User: How can a nanobody grip a surface where oily side chains lie among lysines and arginines, whose charges are costly to bury? The target is the growth inhibitor PemK from Actinomycetota.

Target: MTTNSPRPFEVWRLEFVYEDQPKVSKVRPAIVAVVDHDKDTALVAKVTGHGPRPEFPGEVRIVDWQQAGLTKPSTARCSKTMTVPLAAFDNASRYGPLSKEDARAVEQALRDLGAIL

Starting nanobody: QVQLQESGGGLVQPGGSLRLSCAASGLTFSNADLSWYRQAPGKERELVATTLSNYDRKQYADSVKGRFTISRDNAKNTVSLQMNSLKPEDTAVYYCNLYRDTFFTERDYWGQGTQVTVSS

Predicted structure:
Amino acid sequence: MTTNSPRPFEVWRLEFVYEDQPKVSKVRPAIVAVVDHDKDTALVAKVTGHGPRPEFPGEVRIVDWQQAGLTKPSTARCSKTMTVPLAAFDNASRYGPLSKEDARAVEQALRDLGAIL
Amino acid sequence: QVQLQESGGGLVQPGGSLRLSCAASGLTFSNADLSWYRQAPGKERELVATTLSNYDRKQYADSVKGRFTISRDNAKNTVSLQMNSLKPEDTAVYYCNLYRDTFFTERDYWGQGTQVTVSS
Repeated sequence: MTTNSPRPFEVWRLEFVYEDQPKVSKVRPAIVAVVDHDKDTALVAKVTGHGPRPEFPGEVRIVDWQQAGLTKPSTARCSKTMTVPLAAFDNASRYGPLSKEDARAVEQALRDLGAIL
Repeated sequence: QVQLQESGGGLVQPGGSLRLSCAASGLTFSNADLSWYRQAPGKERELVATTLSNYDRKQYADSVKGRFTISRDNAKNTVSLQMNSLKPEDTAVYYCNLYRDTFFTERDYWGQGTQVTVSS
């Protein structure tokens, strides 16, 4: 249980269900991109431990991954996003905000893709 | 099991056109990034074109921009590559790639390849 609502460019560990096995779930890091209080949802972007794919759009290496609470070098895969209910954060763990530089890079990648305005 | 089947390769003169197609069975394309790669003899495999599952975004290698167009049809589980103004340098085996990318699953699937030969 968190004491604060999610804010943009914070890293949270959220529960995701397997696409093919809806009773199987896994907790994974994700970056909050946009919070919509009118719909009670947030858009979140995938975090992967793989390096960025240099020929693909939306691949942002998280330079300050330790500061953000991540346990290993990580990539924001901004082309992979999901809308989740804000209730998903009630039982989630907040790791922390991205550094200013990483947040700017993630924000720009999301804008370039058209994921955010 | 997931299977990818390429078609449409062949021999063509410089300046000609070909349309490659790749059909998938065993899963849907809805969460997949779809790509065409190529490998010429003695060279490393290179990305030619990709179409992302989200945001209607496409990327092309600089060498093919303006000549090649990737398209997908999620209802038919196909991805195509329209290749126009073909050059001898485009000669290669072309591979279809399906990259299934969910929030915790990342899997590649590859076709067997189809030969494209551009010569006079």

Advisor: It has to cover nonpolar surface while offering partners to polar groups that lose their water. The structures and binding effects here are a prediction model's plausible guesses, not measurements. Numbering is sequential along each chain, rather than by an antibody scheme, and swaps are always in the binder.

User: What do L52V, R57L and D101K do?

Advisor: In CDR2, L52 touches target P57, while R57 reaches target D112 and L113. In CDR3, D101 forms salt bridges with target K46 and R77. The variant is a far poorer predicted binder, with no reliable placement. A lysine facing those positive charges is probably repelled, though the other swaps may contribute.

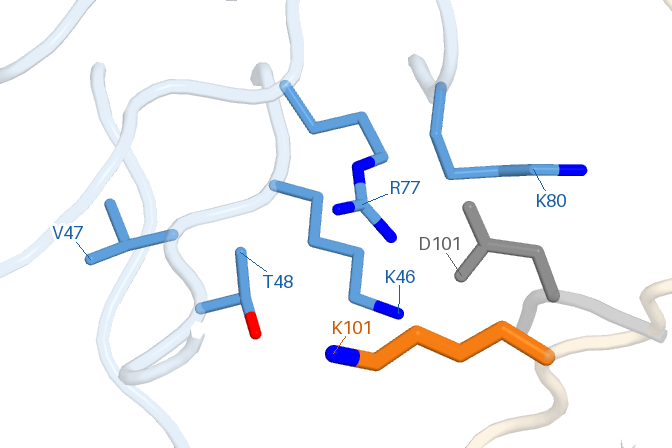
D101K laid onto the earlier pose, with the old side chain gray, the new one orange, and target residues including K46, R77 and K80 blue. Dashes in these pictures mark polar contacts in a single prediction; the text counts only contacts that most of the models share.

User: What about F104I?

Advisor: F104, in CDR3, lies against target F16, V17, Y18 and K26. The swap is predicted to improve binding and joins the baseline, the best design so far. Isoleucine keeps those neighbors, while binder D33 gains a salt bridge to target K80 and binder N54 hydrogen-bonds to target T81. A smaller side chain may let the loops settle better.

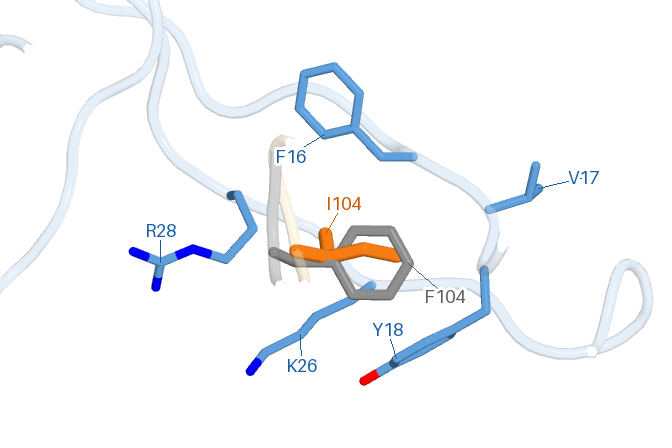
F104I beside target F16, V17, Y18 and K26.

User: And Y55S, F103W and E106Q?

Advisor: Y55, in CDR2, contacts target T81 and L113 through A115. In CDR3, F103 nestles among target residues including F16, V44 and M82, and E106 pairs with target K46 and R77. The modelled interaction gets much weaker, leaving the pose uncertain. Lost packing, crowding by tryptophan and a missing charge are all plausible causes.

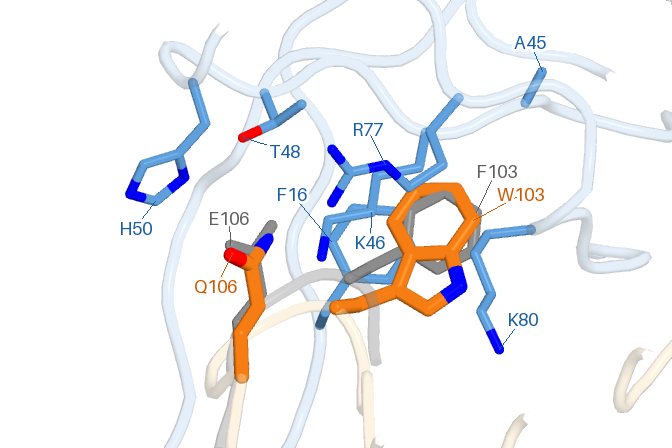
F103W and E106Q with target F16, K46, H50 and R77.

User: Does Q59M change anything?

Advisor: Q59, in CDR2, rests on target P57. Predicted binding is essentially unchanged, so glutamine stays. Methionine also reaches target F56, apparently without net benefit.

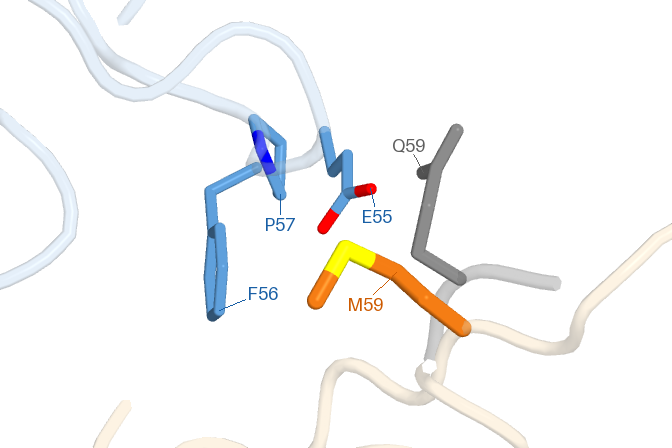
Q59M near target E55, F56 and P57.

User: How about N31I, I104Y and T105I?

Advisor: N31, in CDR1, grazes target E19 and K80. I104 covers the target's F16 patch, and T105 brushes target Y18 and K46. The combination is computed to be unfavorable. Neither new isoleucine makes much contact. Tyrosine hydrogen-bonds to the target's E19 backbone but leaves F16 and V17, possibly a poor trade.

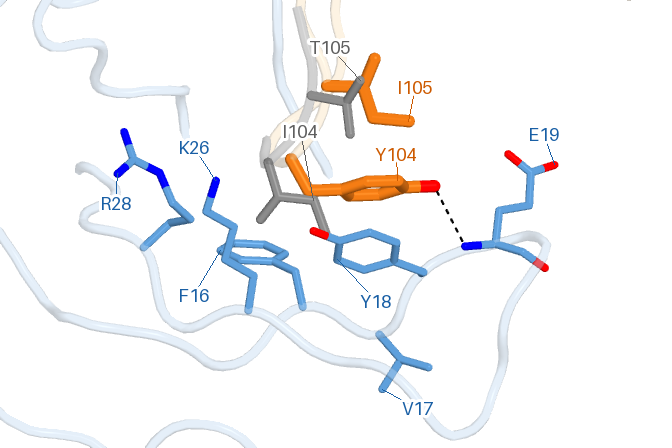
I104Y and T105I with target F16, V17, Y18 and E19.

User: What happens with L52I, R57Y and F103Y?

Advisor: L52 contacts target F56 and P57, R57 hydrogen-bonds to the target's D112 backbone, and F103 fills the pocket by target F16. These swaps are predicted to destabilize the complex greatly, and no dependable pose emerges. The pocket may have no room or partner for a hydroxyl, but that swap isn't isolated.

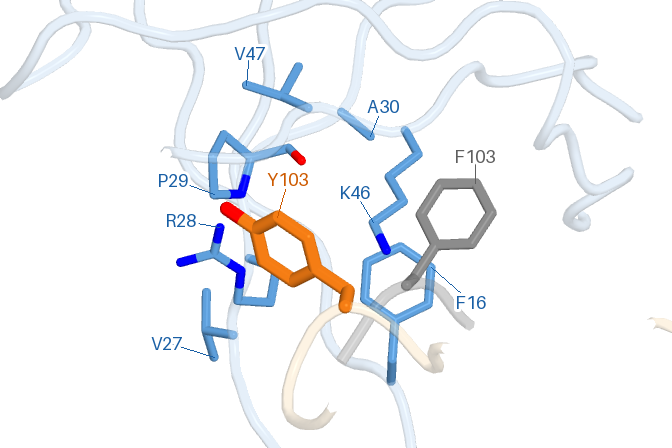
F103Y overlaid on the earlier pose, near target F16, A30 and K46.

User: And N54D, R57G and I104F?

Advisor: N54 bonds to target T81, R57 holds target D112 and L113, and I104 covers the target's F16 patch. The result is a much poorer predicted binder. Aspartate trades target T81 for a salt bridge to K80, glycine loses contact, and phenylalanine keeps the same neighbors. Lost CDR2 contacts probably compound the cost of undoing F104I.

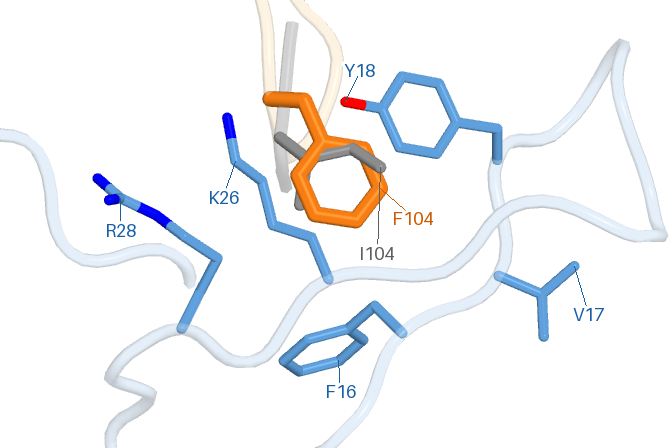
I104F against target F16, V17, Y18 and K26.

User: What do L34A, N54Q and R57V do?

Advisor: L34, in CDR1, has no lasting target contact. N54 bonds to target T81, and R57 to the target's D112 backbone. The modelled interaction gets stronger, and all three enter the baseline. Glutamine keeps the hydrogen bonding and adds packing against target T81, valine lies against target P57 and L113, and alanine stays out of contact. Snugger CDR2 packing may outweigh the lost backbone bond and the lost bridge from binder D33 to target K80.

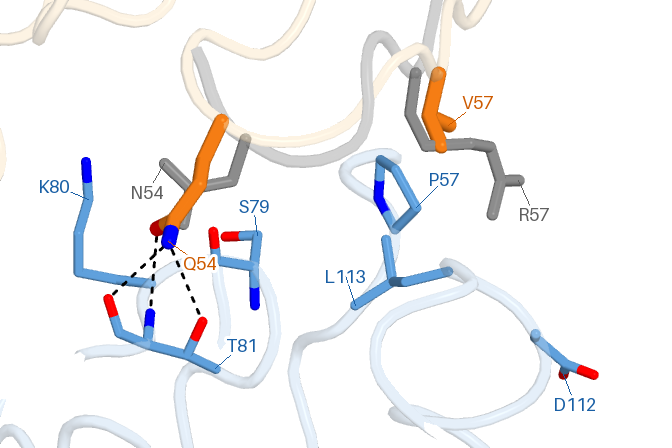
N54Q and R57V with target P57, T81, D112 and L113.

User: How about Y99Q, T105I and R107E?

Advisor: All are in CDR3. Y99 leans on target R53 and hydrogen-bonds to target R77, T105 skims target Y18 and K46, and R107 makes no steady contact. The set is computed to be favorable and becomes the baseline. Q99 hydrogen-bonds to target R53, I105 packs against target Y18, and binder D33 regains target K80. E107 remains out of contact but might suit this basic surface at long range. No single swap can take the credit.

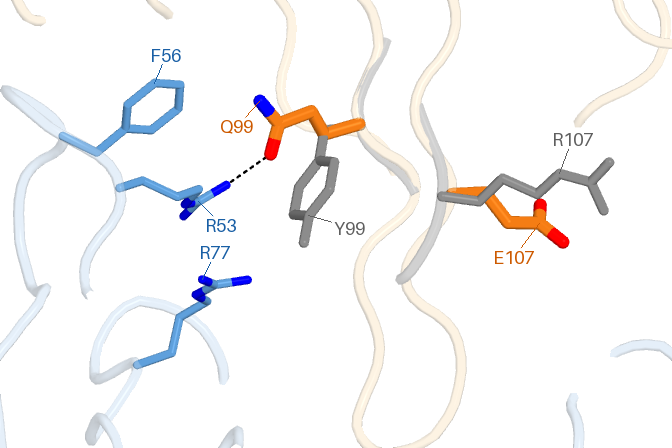
Y99Q and R107E with target R53, F56 and R77.

User: And F29L, K58T and Q99E?

Advisor: F29 in CDR1 and K58 in CDR2 don't steadily touch the target, while Q99 bonds to target R53. Together the swaps are predicted to impair binding. E99 forms a salt bridge with target R53 as binder D33 loses its own, so the acids may compete.

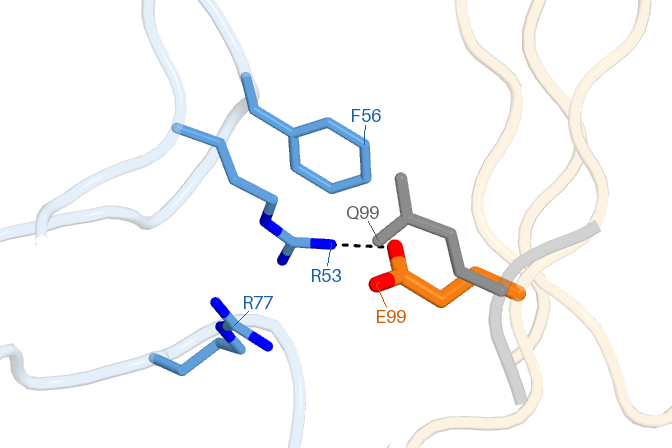
Q99E beside target R53, F56 and R77.

User: What about S53Y, Q54Y and Y55F?

Advisor: In CDR2, S53 hydrogen-bonds to target K80, and Q54 and Y55 to target T81. The modelled interaction becomes far weaker. Those bonds all vanish: binder Y53 loses contact, Y54 rests on target K80, and F55 keeps only some packing. This stretch seems to need well-placed polar groups.

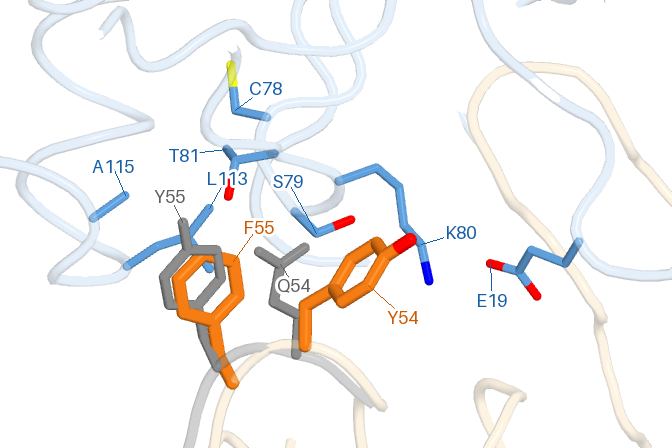
Y55F and Q54Y near target K80, T81 and L113.

User: What comes of V57A, F103L and E106L?

Advisor: V57 touches target P57 and L113, F103 fills its pocket, and E106 bonds to target K46, R77, T48 and H50. This is computed to be strongly unfavorable. Alanine loses target L113, L103 retains only target F16, K46 and M82, and L106 merely grazes target H50. An underfilled pocket and lost charge pairing probably both matter.

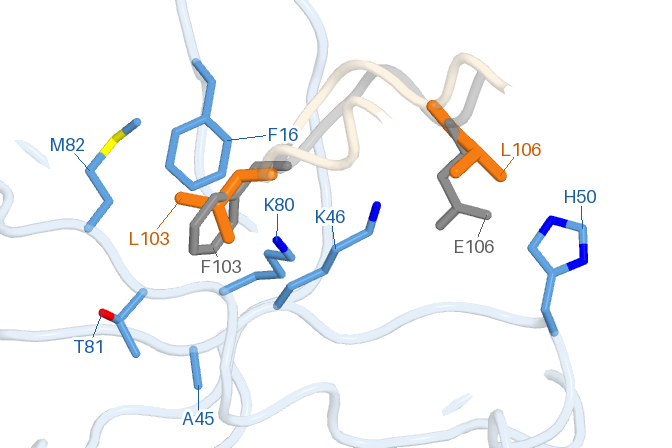
F103L and E106L with target F16, K46, H50 and M82.

User: And Q99E alone?

Advisor: Q99 hydrogen-bonds to target R53. The swap gives a poorer predicted binder, although glutamate forms a salt bridge there. Binder D33 keeps its bridge this time, so losing it cannot explain both results. The contacts leave the cause open; stripping water from another carboxylate may cost more than the pairing repays.

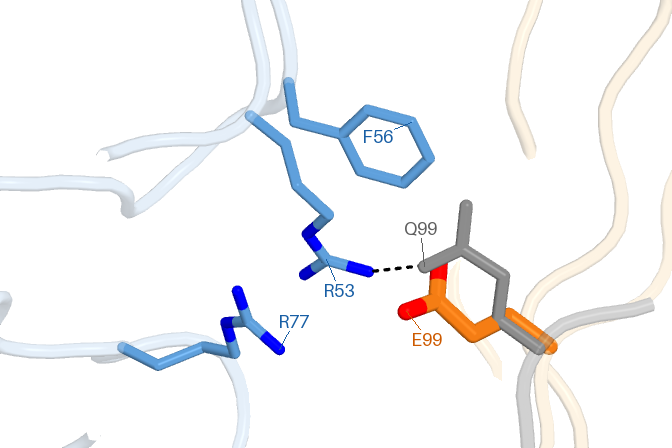
Q99E alone, with target R53, F56 and R77.

User: What do D33L, Y55I and F103S do?

Advisor: D33, in CDR1, pairs with target R53 and K80, Y55 bonds to target T81, and F103 occupies the pocket. The swaps are predicted to impair binding severely, with no trustworthy pose. Removing a charge and two aromatic rings presumably takes away too much support.

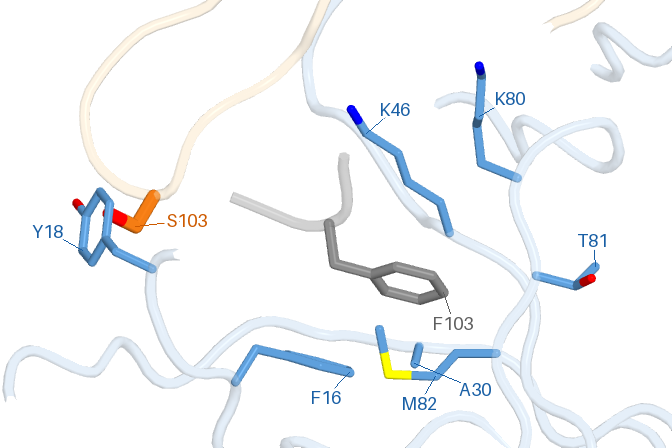
F103S laid onto the earlier pose, among target F16, K46 and M82.

User: How does T50Y fare?

Advisor: T50, in CDR2, touches target F56. Tyrosine is predicted to destabilize the complex. It reaches target P57 too, but binder V57 and Q59 lose that residue, and framework L47 loses target F56. The ring appears to displace its neighbors.

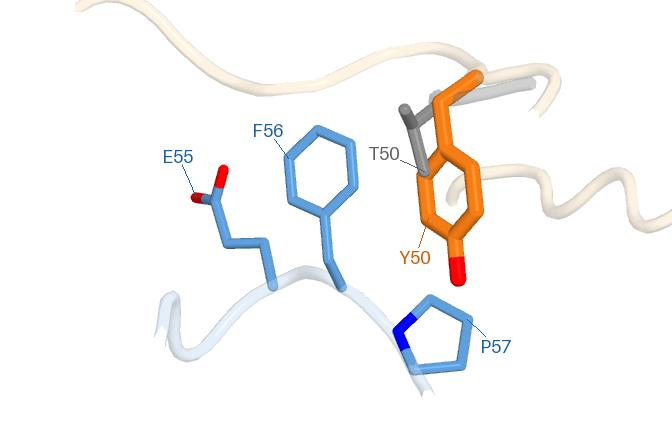
T50Y beside target E55, F56 and P57.

User: And Y55E, F103L and I105M?

Advisor: Y55 lies across target T81 and L113, F103 sits in the pocket, and I105 meets target Y18. This variant is a far poorer predicted binder and cannot be placed with confidence. Losing both rings is a likely cause, while methionine's share is unknown.

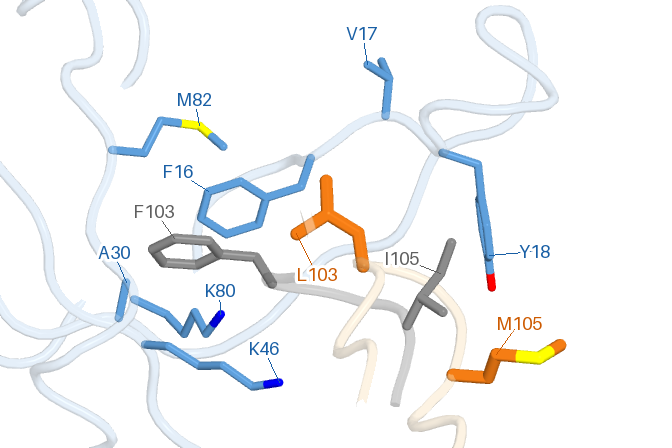
F103L and I105M overlaid on the earlier pose, near target F16, Y18 and M82.

User: What about D33N, V57P and I104A?

Advisor: D33 bridges target R53 and K80, V57 contacts target P57 and L113, and I104 spans target F16 through Y18, K26 and R28. The modelled interaction weakens sharply. The pose shifts, N33 lacks the salt bridges, the new proline loses contact, and alanine covers less despite a backbone bond to target R28. Several anchors seem to loosen together.

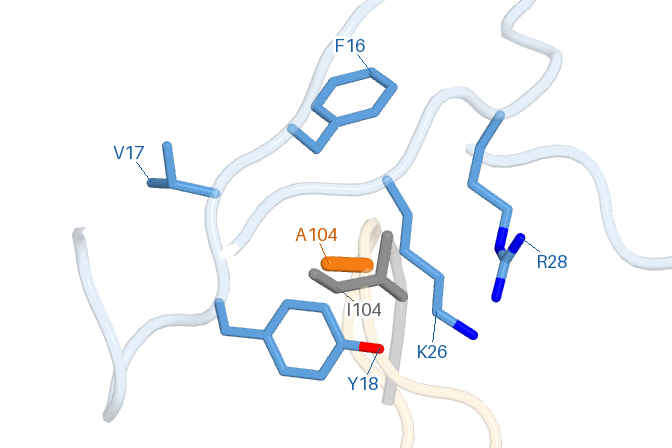
I104A with target F16, Y18, K26 and R28.

User: How about Q99R, R100L and I104F?

Advisor: Q99 bonds to target R53, R100 pairs with target D20, and I104 covers the target's F16 patch. The trio is computed to be unfavorable. R99 gains a salt bridge to target E59 but sits near target R53 and R77, probably meeting repulsion. Leucine loses target D20, and phenylalanine slides off target F16 and V17 toward V24 and S25.

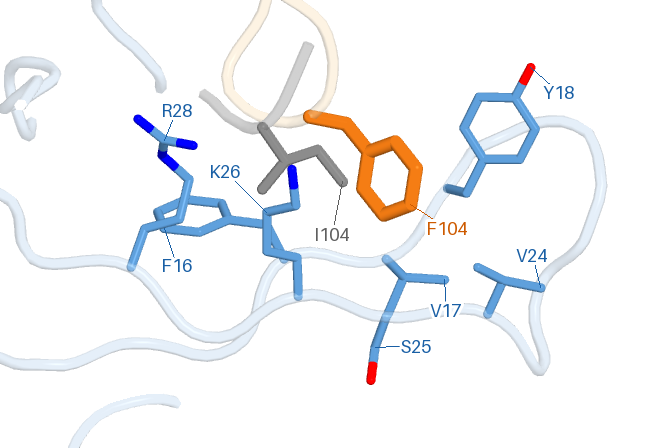
I104F near target Y18, V24, S25 and K26.

User: And V57P, Q99R and I104F?

Advisor: V57 rests on target P57 and L113, Q99 bonds to target R53, and I104 lies on the target's F16 patch. These swaps are predicted to destabilize the complex greatly, leaving no clear pose. Proline may distort CDR2, adding to charge repulsion and extra bulk in CDR3.

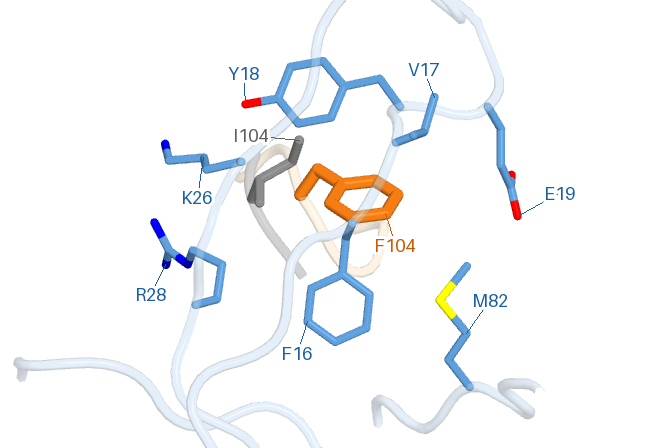
I104F with target F16, V17, Y18 and K26.

User: Which design comes out best, and what does this target want?

Advisor: The baseline carrying L34A, N54Q, R57V, Y99Q, F104I, T105I and R107E is a far better predicted binder than the start, with a confidently modelled interface.

Final nanobody: QVQLQESGGGLVQPGGSLRLSCAASGLTFSNADASWYRQAPGKERELVATTLSQYDVKQYADSVKGRFTISRDNAKNTVSLQMNSLKPEDTAVYYCNLQRDTFIIEEDYWGQGTQVTVSS

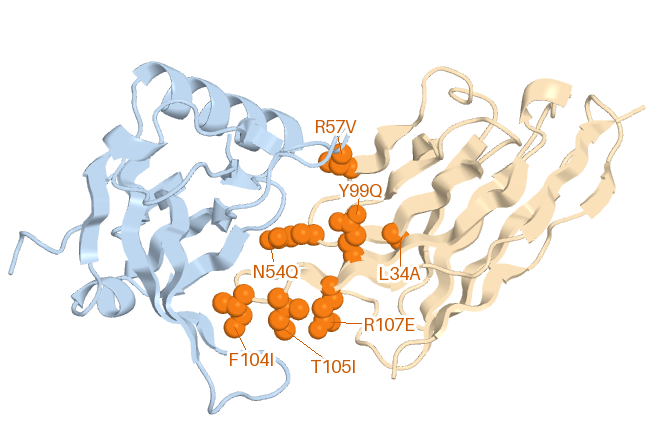
The whole final complex, with the target pale blue, the binder pale orange and side chains that differ from the start as orange spheres.

The predictions favor a hydrophobic CDR3 core flanked by acids. Binder F103 fills the pocket by target F16, V44 and M82, with isoleucine preferred over phenylalanine at neighboring position 104. Binder D33, D101 and E106 engage the target's basic cluster of K46, R53, R77 and K80, while binder R100 pairs with target D20.

In CDR2, they favor hydrogen bonds from S53, Q54 and Y55 to target K80 and T81, and compact side chains at binder positions 50 and 57 against target F56, P57 and L113. Binder position 99 does best with neutral, polar glutamine.

They argue against either charge at 99, a bulky ring at 50, resizing F103, and removing the interface acids or CDR2's hydrogen bonds. Most of these preferences come from combined swaps, so the firmest are the isolated ones: I104 over phenylalanine, Q99 over glutamate and T50 over tyrosine.